The target was an SMI1/KNR4 family protein from Thermoactinomyces.

Target sequence: MIEFRILEETEKPADDELAEVEEHCEIKLPPDFVRFYSQYDMPENLEGEIYIKAKGYPYPLQLDGFYLPDQMIEEYDVRLDEDESIQSKGKLIPFAFDSSINQYCFFYPANNENDPIIVWVDSNHAAQDLFRENKFNPEAVVVVRKTFKQFLEDLYI

Starting binder sequence: SRRLRRQLAFFRQVIRVILRRIRASGDPDLDELYRQLLYVQEDVDDDDLEDAIEDVVEDFPDDDSPEIRILRYYWPRFRRRRRQ

A model of the two together, with the target as the first chain:
């Protein structure tokens, strides 16, 4: 596991910021994400890139930062505004990004507000292109890990 | 406020990502963008950040580089959030 920067007290989110994400998006964030987000951020003095490998993609995926709770809400809303029919398939809650504006998202299948998987969404695909026949379009969405804990553990420099 | 400070910190993180990307590329066509963003990051106070970013965006109107596209993606979102 790479070494994340420990947040100082003045940098920590307010107690209700993540709760606002849960309320707005009507989901429960993973407890390990809530604990992580309240304590850590991207490594200090990072000179290289942070990567994770996913089975459905031929190249390592990059990670460049974590969204603020307000940003998570905004990025969720933007995609929903592009294609409101996404909600019948499930919910994508963006929580992190790379330098090409690809997004790591929690994905909650329809009718399940708990225990999301981690997916990576390619910025070159519109919301209408994310699903084919009620399954992910593999050109647009890559399943990365089953849990946030596994996602963190498998990041490397 | 705490939210405002965090929003400012997020946008400075975006700038750091762009600066790191330019350094890794070594592309001399990005030297002026790098210089302006570094100035914003090191010499511009939080109270002036929005105006300084606007100036950077306006100075590169025809640039379609991935680096300026990152800035243009998050800039309107940052402005919208500050006005809430």
């Amino acid at each position: 596991m790479i070494e994340f920067r420990i947040l100082e007290e003045t940098e920590k989110p307010a107690d209700d910021e993540l709760a606002e994400v849960e309320e707005h998006c009507e989901i429960k964030l993973p407890p390990d994400f809530v604990r992580f987000y309240s304590q850590y951020d991207m490594p200090e003095n990072l000179e290289g890139e942070i990567y994770i490998k996913a089975k459905g993609y031929p190249y390592p995926l990059q990670l460049d930062g974590f969204y603020l709770p307000d940003q998570m809400i905004e990025e969720y809303d933007v995609r929903l505004d592009e294609d409101e029919s996404i909600q019948s398939k499930g919910k994508l809650i963006p929580f992190a990004f790379d330098s090409s504006i690809n997004q790591y998202c929690f994905f909650y299948p329809a009718n399940n507000e708990n225990d999301p998987i981690i997916v990576w969404v390619d910025s070159n695909h519109a919301a209408q292109d994310l699903f084919r026949e009620n399954k992910f379009n593999p050109e647009a969405v890559v399943v990365v890990r089953k849990t946030f804990k596994q996602f963190l553990e498998d990041l490397y420099i | 406020s705490r939210r405002l400070r965090r929003q400012l910190a997020f946008f400075r993180q975006v700038i750091r990502v762009i600066l790191r990307r330019i350094r890794a590329s070594g592309d001399p066509d990005l030297d002026e963008l790098y210089r302006q963003l570094l100035y914003v990051q090191e010499d511009v106070d939080d109270d002036d950040l929005e105006d300084a970013i606007e100036d950077v965006v306006e100075d590169f109107p025809d640039d379609d580089s991935p680096e300026i596209r990152i800035l243009r993606y998050y800039w309107p979102r940052f402005r919208r959030r500050r006005r809430q």

All structures were computed, and the binding outcomes are predictions from those models rather than measurements.

The first mutant changed binder phenylalanine 10 to arginine, and predicted binding was much weaker than for the starting baseline. Phe10, in helix 1, had packed against the target's Tyr67, Leu68, Gln71 and Phe97. The mutant could not be placed reliably, plausibly because this largely nonpolar patch offered no partner for a buried charge.

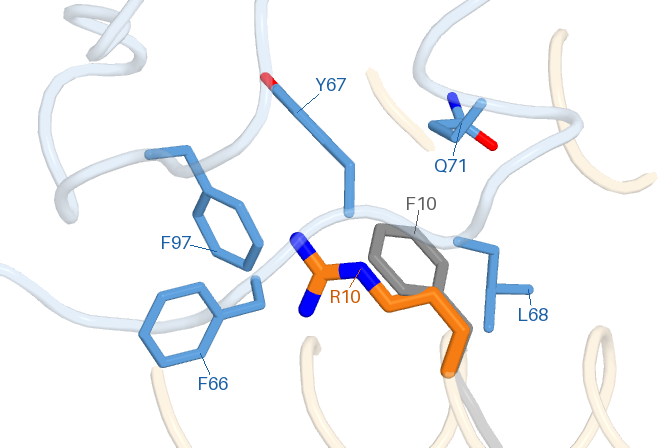
Phenylalanine 10 to arginine, overlaid on the baseline pose near target Tyr67, Leu68 and Phe97, with the old side chain gray, the new orange and target residues blue. Throughout, dashed lines are the polar contacts of just the one model drawn; the description keeps to bonds found in a majority of the models.

Changing arginine 5 to asparagine and arginine 6 to tyrosine gave what was expected to be a far weaker binder. Arg5 had only grazed target Thr10. Binder Arg6, however, had formed a salt bridge with the target's Glu17, hydrogen-bonded to Tyr37 and the Glu11 backbone, and packed on Pro13 and Leu68. No dependable complex emerged, and the two edits could not be separated.

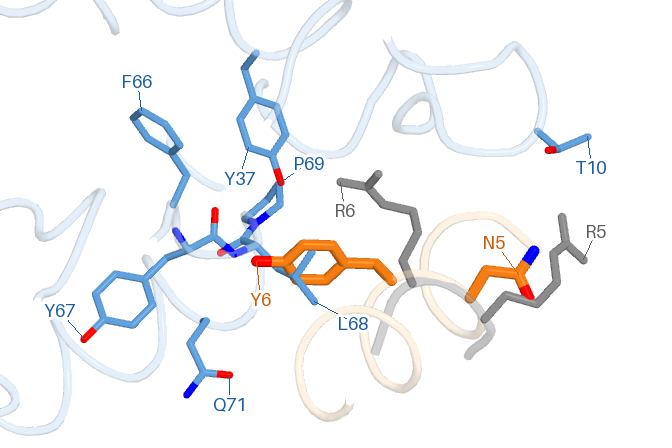
Arginine 5 to asparagine and arginine 6 to tyrosine, overlaid on the baseline pose near target Thr10, Tyr37 and Leu68.

With arginine 6 to phenylalanine alone, predicted binding was much weaker. The binder's placement was again uncertain. A phenyl ring can pack but cannot supply arginine's charge or hydrogen bonds, so the failure of both aromatic replacements suggested that these polar interactions mattered.

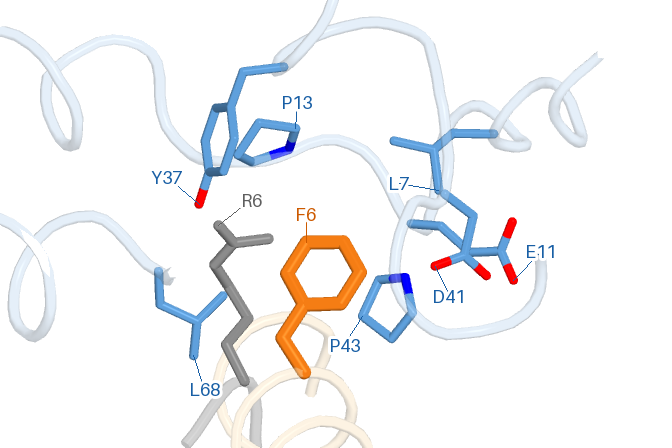
Arginine 6 to phenylalanine, with target Glu11, Pro13, Tyr37 and Leu68.

Arginine 5 to glutamate made predicted binding far weaker. Glu5 had no lasting target contact, and neighboring Arg6 stopped packing on target Pro13. These small changes hardly explained the outcome, although reversing a charge near an acidic target may have been costly.

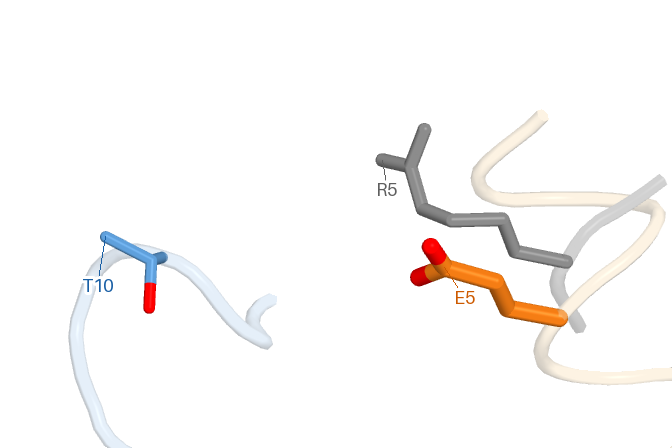
Arginine 5 to glutamate, with target Thr10.

The mutant carrying valine 14 to isoleucine was expected to be a stronger binder. Val14, in helix 1, had made no persistent contact, whereas Ile14 packed on target Phe97, and binder Arg21 gained a hydrogen bond to target Ser100. The extra carbon probably extended the nonpolar contact beside binder Phe10. This mutant became the baseline.

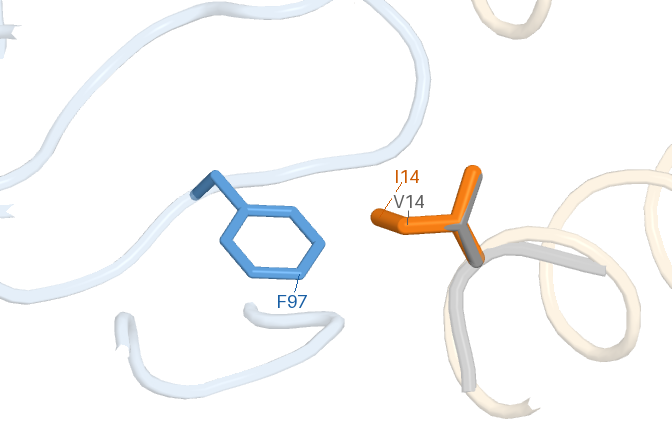
Valine 14 to isoleucine, with target Phe97.

In helix 4, tyrosine 73 to arginine left predicted binding much weaker. Tyr73 had packed on the target's Glu75 and Ile101 and hydrogen-bonded to Glu75. Arg73 retained Ile101 and formed a salt bridge with Glu75, but no longer packed on it. Helix 1 gained packing on target residues 10 to 12 while losing polar links to Glu17, Asp70 and Ser99. The ring may have helped seat both helices in a way that a flexible, charged chain could not.

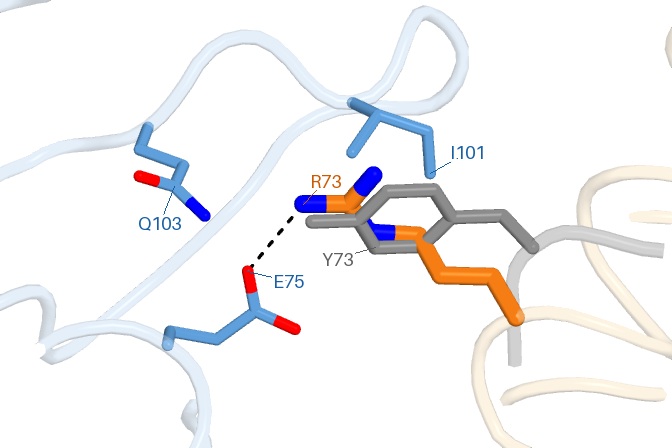
Tyrosine 73 to arginine, with target Glu75, Ile101 and Gln103.

When glutamine 13 to serine was combined with valine 17 to isoleucine, predicted binding was weaker. Gln13 had lightly brushed the target's Met42, Asp64 to Phe66, and Phe97, while Ser13 only skimmed Pro43 and Glu44. Ile17 packed on target Asp64 and Ser99, as valine had. Losses elsewhere included the salt bridge from binder Arg20 to target Glu49, but this mutant could not show which edit was responsible.

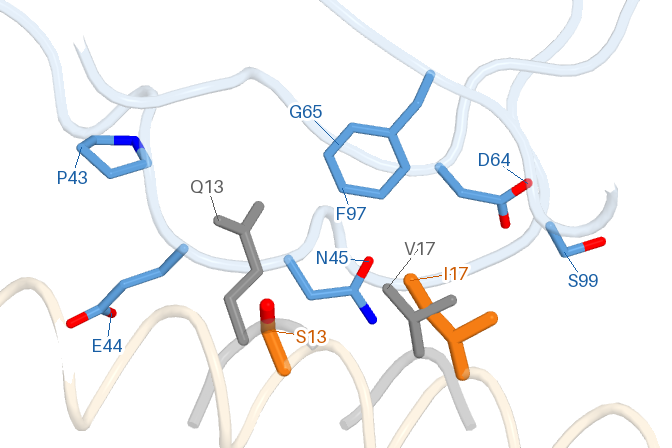
Glutamine 13 to serine and valine 17 to isoleucine, with target Pro43, Glu44, Asp64 and Ser99.

Phenylalanine 10 to aspartate, together with tyrosine 74 to phenylalanine, was expected to yield a much weaker binder. No trustworthy pose was obtained. Tyr74 had packed on the target's Tyr67 and Ile101 and hydrogen-bonded to Tyr67, a bond phenylalanine cannot make. A charge at binder position 10 was a likely liability, as with arginine, but the cost of losing the hydroxyl remained unknown.

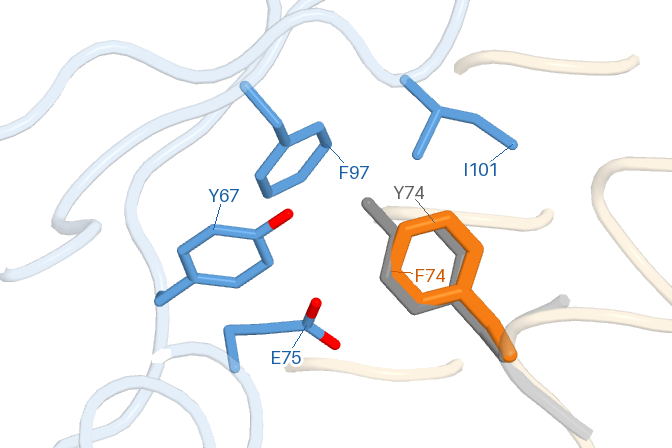
Tyrosine 74 to phenylalanine, overlaid on the baseline pose near target Tyr67, Phe97 and Ile101.

Predicted binding was far weaker after the edit of arginine 20 to glutamate. Arg20 had paired with target Glu49 in the baseline and with Asp64 in the starting design. The mutant had no reliable placement, consistent with repulsion between the new carboxylate and these acidic residues.

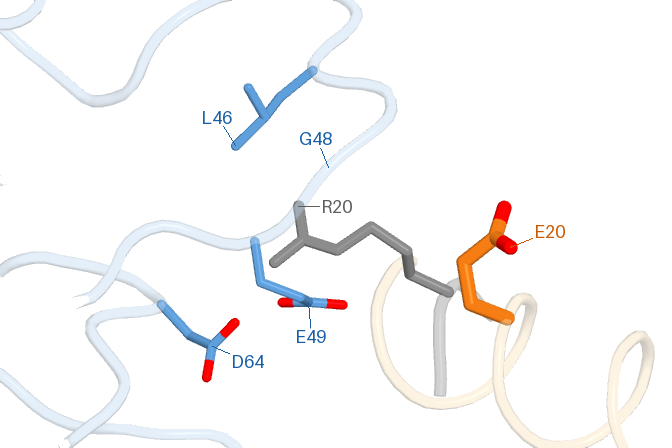
Arginine 20 to glutamate, overlaid on the baseline pose near target Glu49 and Asp64.

For phenylalanine 10 to leucine with arginine 69 to threonine, predicted binding was much weaker. Leu10 still packed on the target's Leu68, Gln71 and Phe97 but missed Tyr67, and Thr69 lost arginine's faint contact with target Ile101. Salt bridges from binder Arg3 and Arg6 to target Glu20 and Glu17 also disappeared, though binder Arg77 gained one with target Glu74. Leucine may have underfilled the patch, but its effect was not isolated.

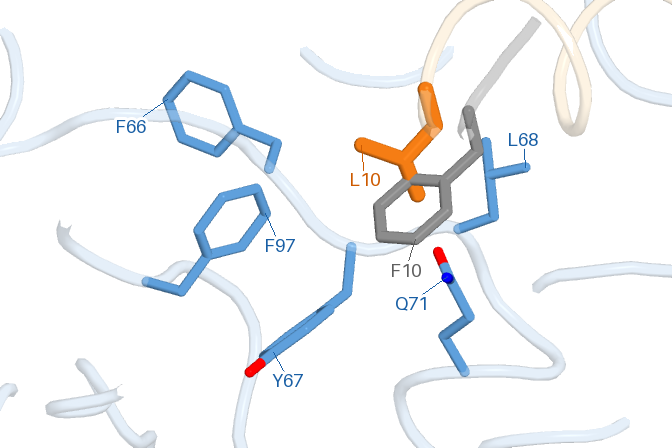
Phenylalanine 10 to leucine, with target Tyr67, Leu68, Gln71 and Phe97.

On its own, glutamine 13 to serine was expected to give a weaker binder. Ser13 made no sustained target contact, suggesting that glutamine's light touches around target Asp64 were useful. This edit could therefore have accounted for the earlier decline when it was paired with Ile17.

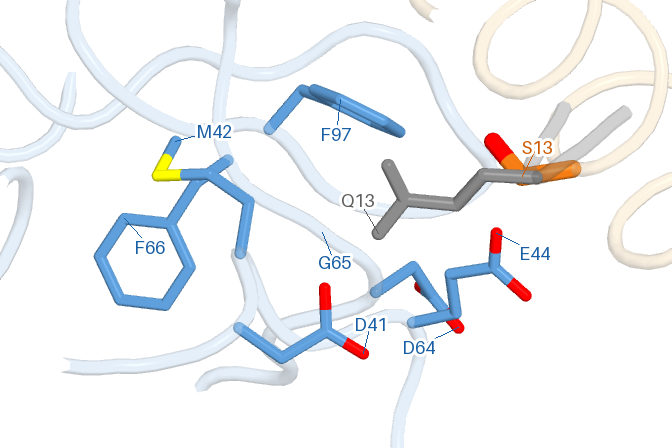
Glutamine 13 to serine, with target Met42, Asp64, Phe66 and Phe97.

Arginine 77 to isoleucine weakened predicted binding. Arg77, in helix 4, had packed on the target's Glu74 and Glu75 and formed a salt bridge with the latter. Ile77 kept only the Glu74 packing, and binder Arg81 lost its salt bridge to that residue. A short, uncharged side chain apparently suited this acidic helix less well.

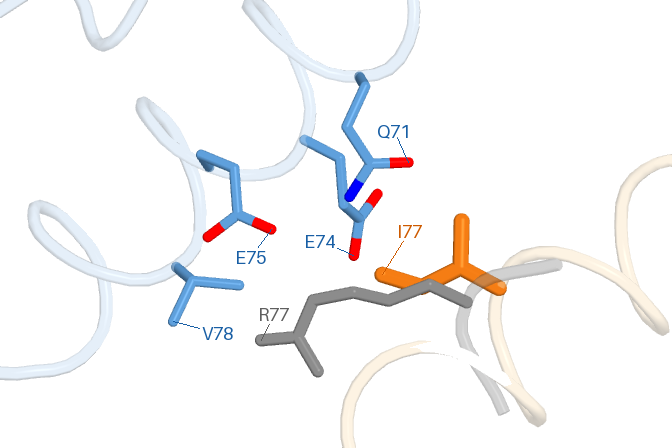
Arginine 77 to isoleucine, with target Glu74 and Glu75.

With phenylalanine 10 to methionine, the design was expected to be a far weaker binder. Like leucine, Met10 retained the target's Leu68, Gln71 and Phe97 but lost Tyr67. Binder Arg6 also left target Pro13, and binder Arg20 left target Glu49. Nonpolar character alone thus seemed insufficient at position 10, where the broad aromatic ring probably spanned the patch better.

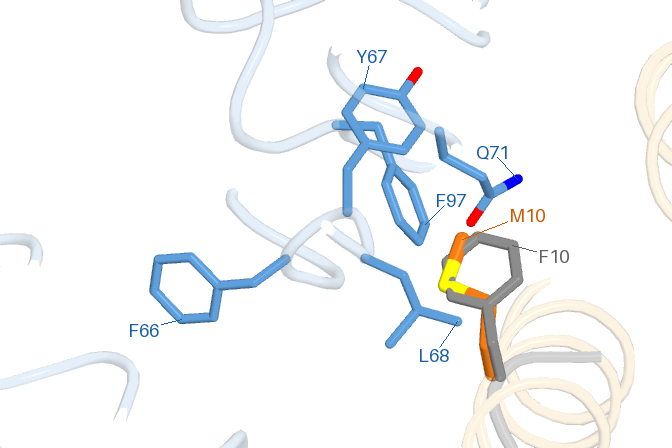
Phenylalanine 10 to methionine, with target Tyr67, Leu68, Gln71 and Phe97.

Valine 17 to asparagine plus arginine 77 to lysine resulted in much weaker predicted binding. The complex could not be modelled with confidence. Asparagine put a polar amide where valine had packed on target Asp64 and Ser99, while lysine kept the charge near target Glu75 but lacked arginine's flat guanidinium group. Either edit could have contributed.

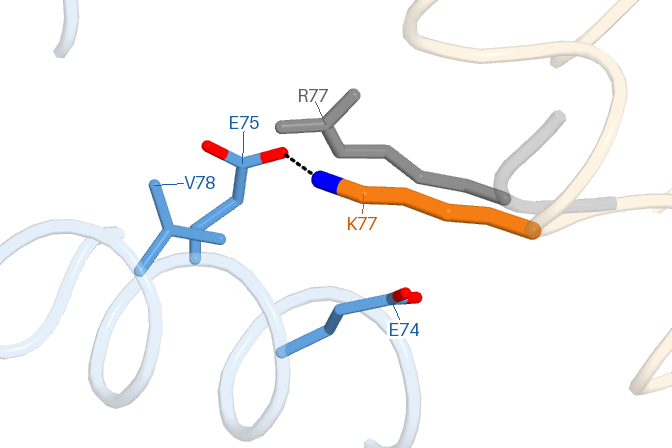
Arginine 77 to lysine, with target Glu74, Glu75 and Val78.

The mutant with arginine 2 to methionine and arginine 81 to tyrosine was expected to be a weaker binder. Arg2 had hydrogen-bonded to the backbone of target Lys12, whereas Met2 merely grazed Thr10. Arg81 had packed on the target's Asp70 and Gln71 and formed a salt bridge with Glu74, but Tyr81 retained only Asp70. Both sites lost contacts, as did binder Arg20 and Arg21, so the cost could not be assigned to one edit.

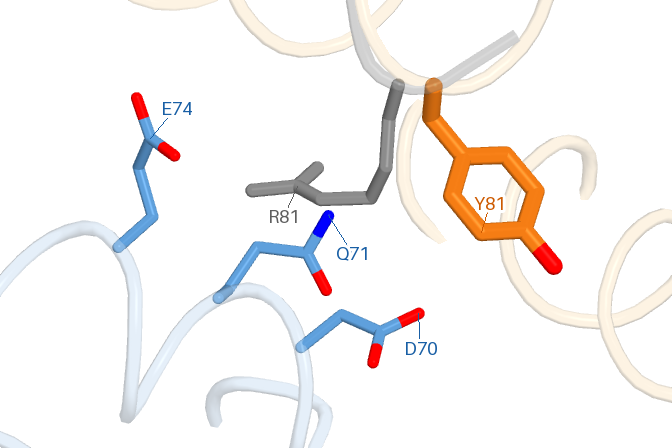
Arginine 81 to tyrosine, with target Asp70, Gln71 and Glu74.

Pairing valine 17 to isoleucine with arginine 81 to leucine made predicted binding stronger. Ile17 packed on the target's Glu47 and Ser99 instead of Asp64 and Ser99. Leu81 gave up the salt bridge to target Glu74 but, unlike tyrosine, kept both Asp70 and Gln71. Binder Arg16 gained a salt bridge with target Glu47, binder Arg20 hydrogen-bonded to its backbone, and binder Arg3 packed on target Glu17. Closer engagement of the Glu47 loop may have helped, although neither edit was tested alone. Both were carried into the new baseline.

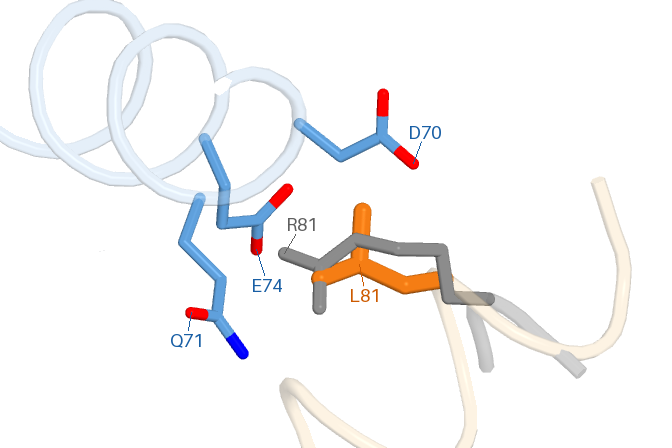
Arginine 81 to leucine, with target Asp70, Gln71 and Glu74.

After arginine 2 to lysine and arginine 3 to tyrosine, predicted binding was much weaker. Lys2 preserved the hydrogen bond to the target's Lys12 backbone. Tyr3 packed on target Glu17 and Asp70 and hydrogen-bonded to Asp70, but could not replace arginine's salt bridges with Glu20 and Asp70. Binder Arg16 and Arg20 also lost their bonds to target Glu47. The missing charge at position 3 was the likelier cause, though it was not isolated.

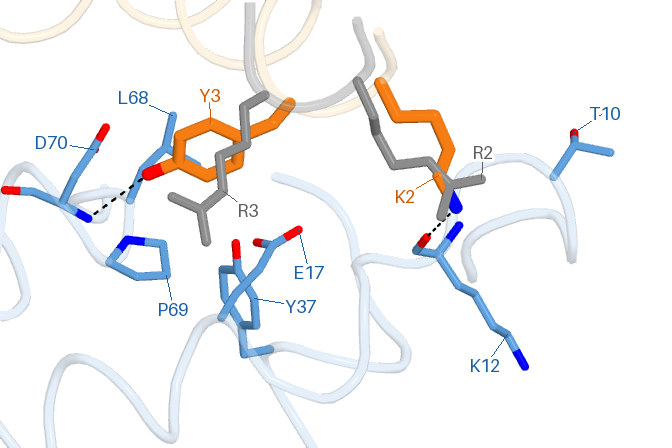
Arginine 2 to lysine and arginine 3 to tyrosine, with target Lys12, Glu17 and Asp70.

The best design overall combined valine 14 to isoleucine, valine 17 to isoleucine and arginine 81 to leucine. It had a confidently modelled interface and was expected to be a stronger binder than the starting design.

Final binder sequence: SRRLRRQLAFFRQIIRIILRRIRASGDPDLDELYRQLLYVQEDVDDDDLEDAIEDVVEDFPDDDSPEIRILRYYWPRFRRLRRQ

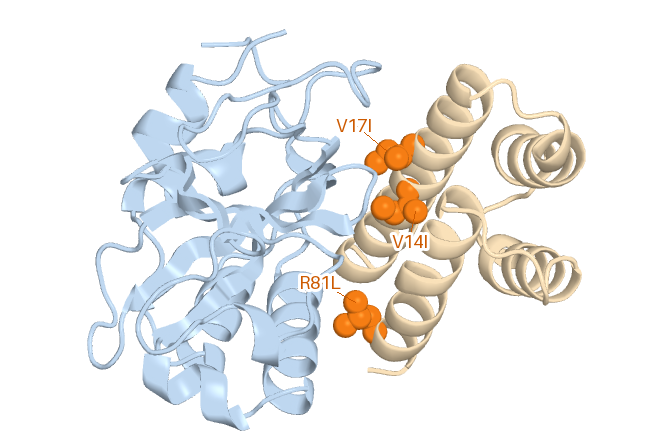
The final complex, with the target pale blue, the binder pale orange and the edited side chains as orange spheres.

The predictions favored a nonpolar core flanked by positive charges. In helix 1, the core needed the ring of Phe10 against target Tyr67, Leu68 and Phe97, and benefited from Ile14 on Phe97. Gln13 was preferred to serine near target Asp64, and Ile17 suited target Glu47 and Ser99, at least alongside Leu81. Binder Arg3, Arg6, Arg16 and Arg20 complemented the target's Glu17, Glu20, Asp70 and Glu47. In helix 4, the models favored Tyr73 on target Glu75 and Ile101 and Arg77 by Glu74 and Glu75, with Tyr74 retained against Tyr67, while position 81 accepted leucine. The changes to avoid, by these predictions, were charged or aliphatic residues at binder position 10, acidic residues at 5 or 20, aromatic rings at 6 and probably 3, arginine at 73 and isoleucine at 77.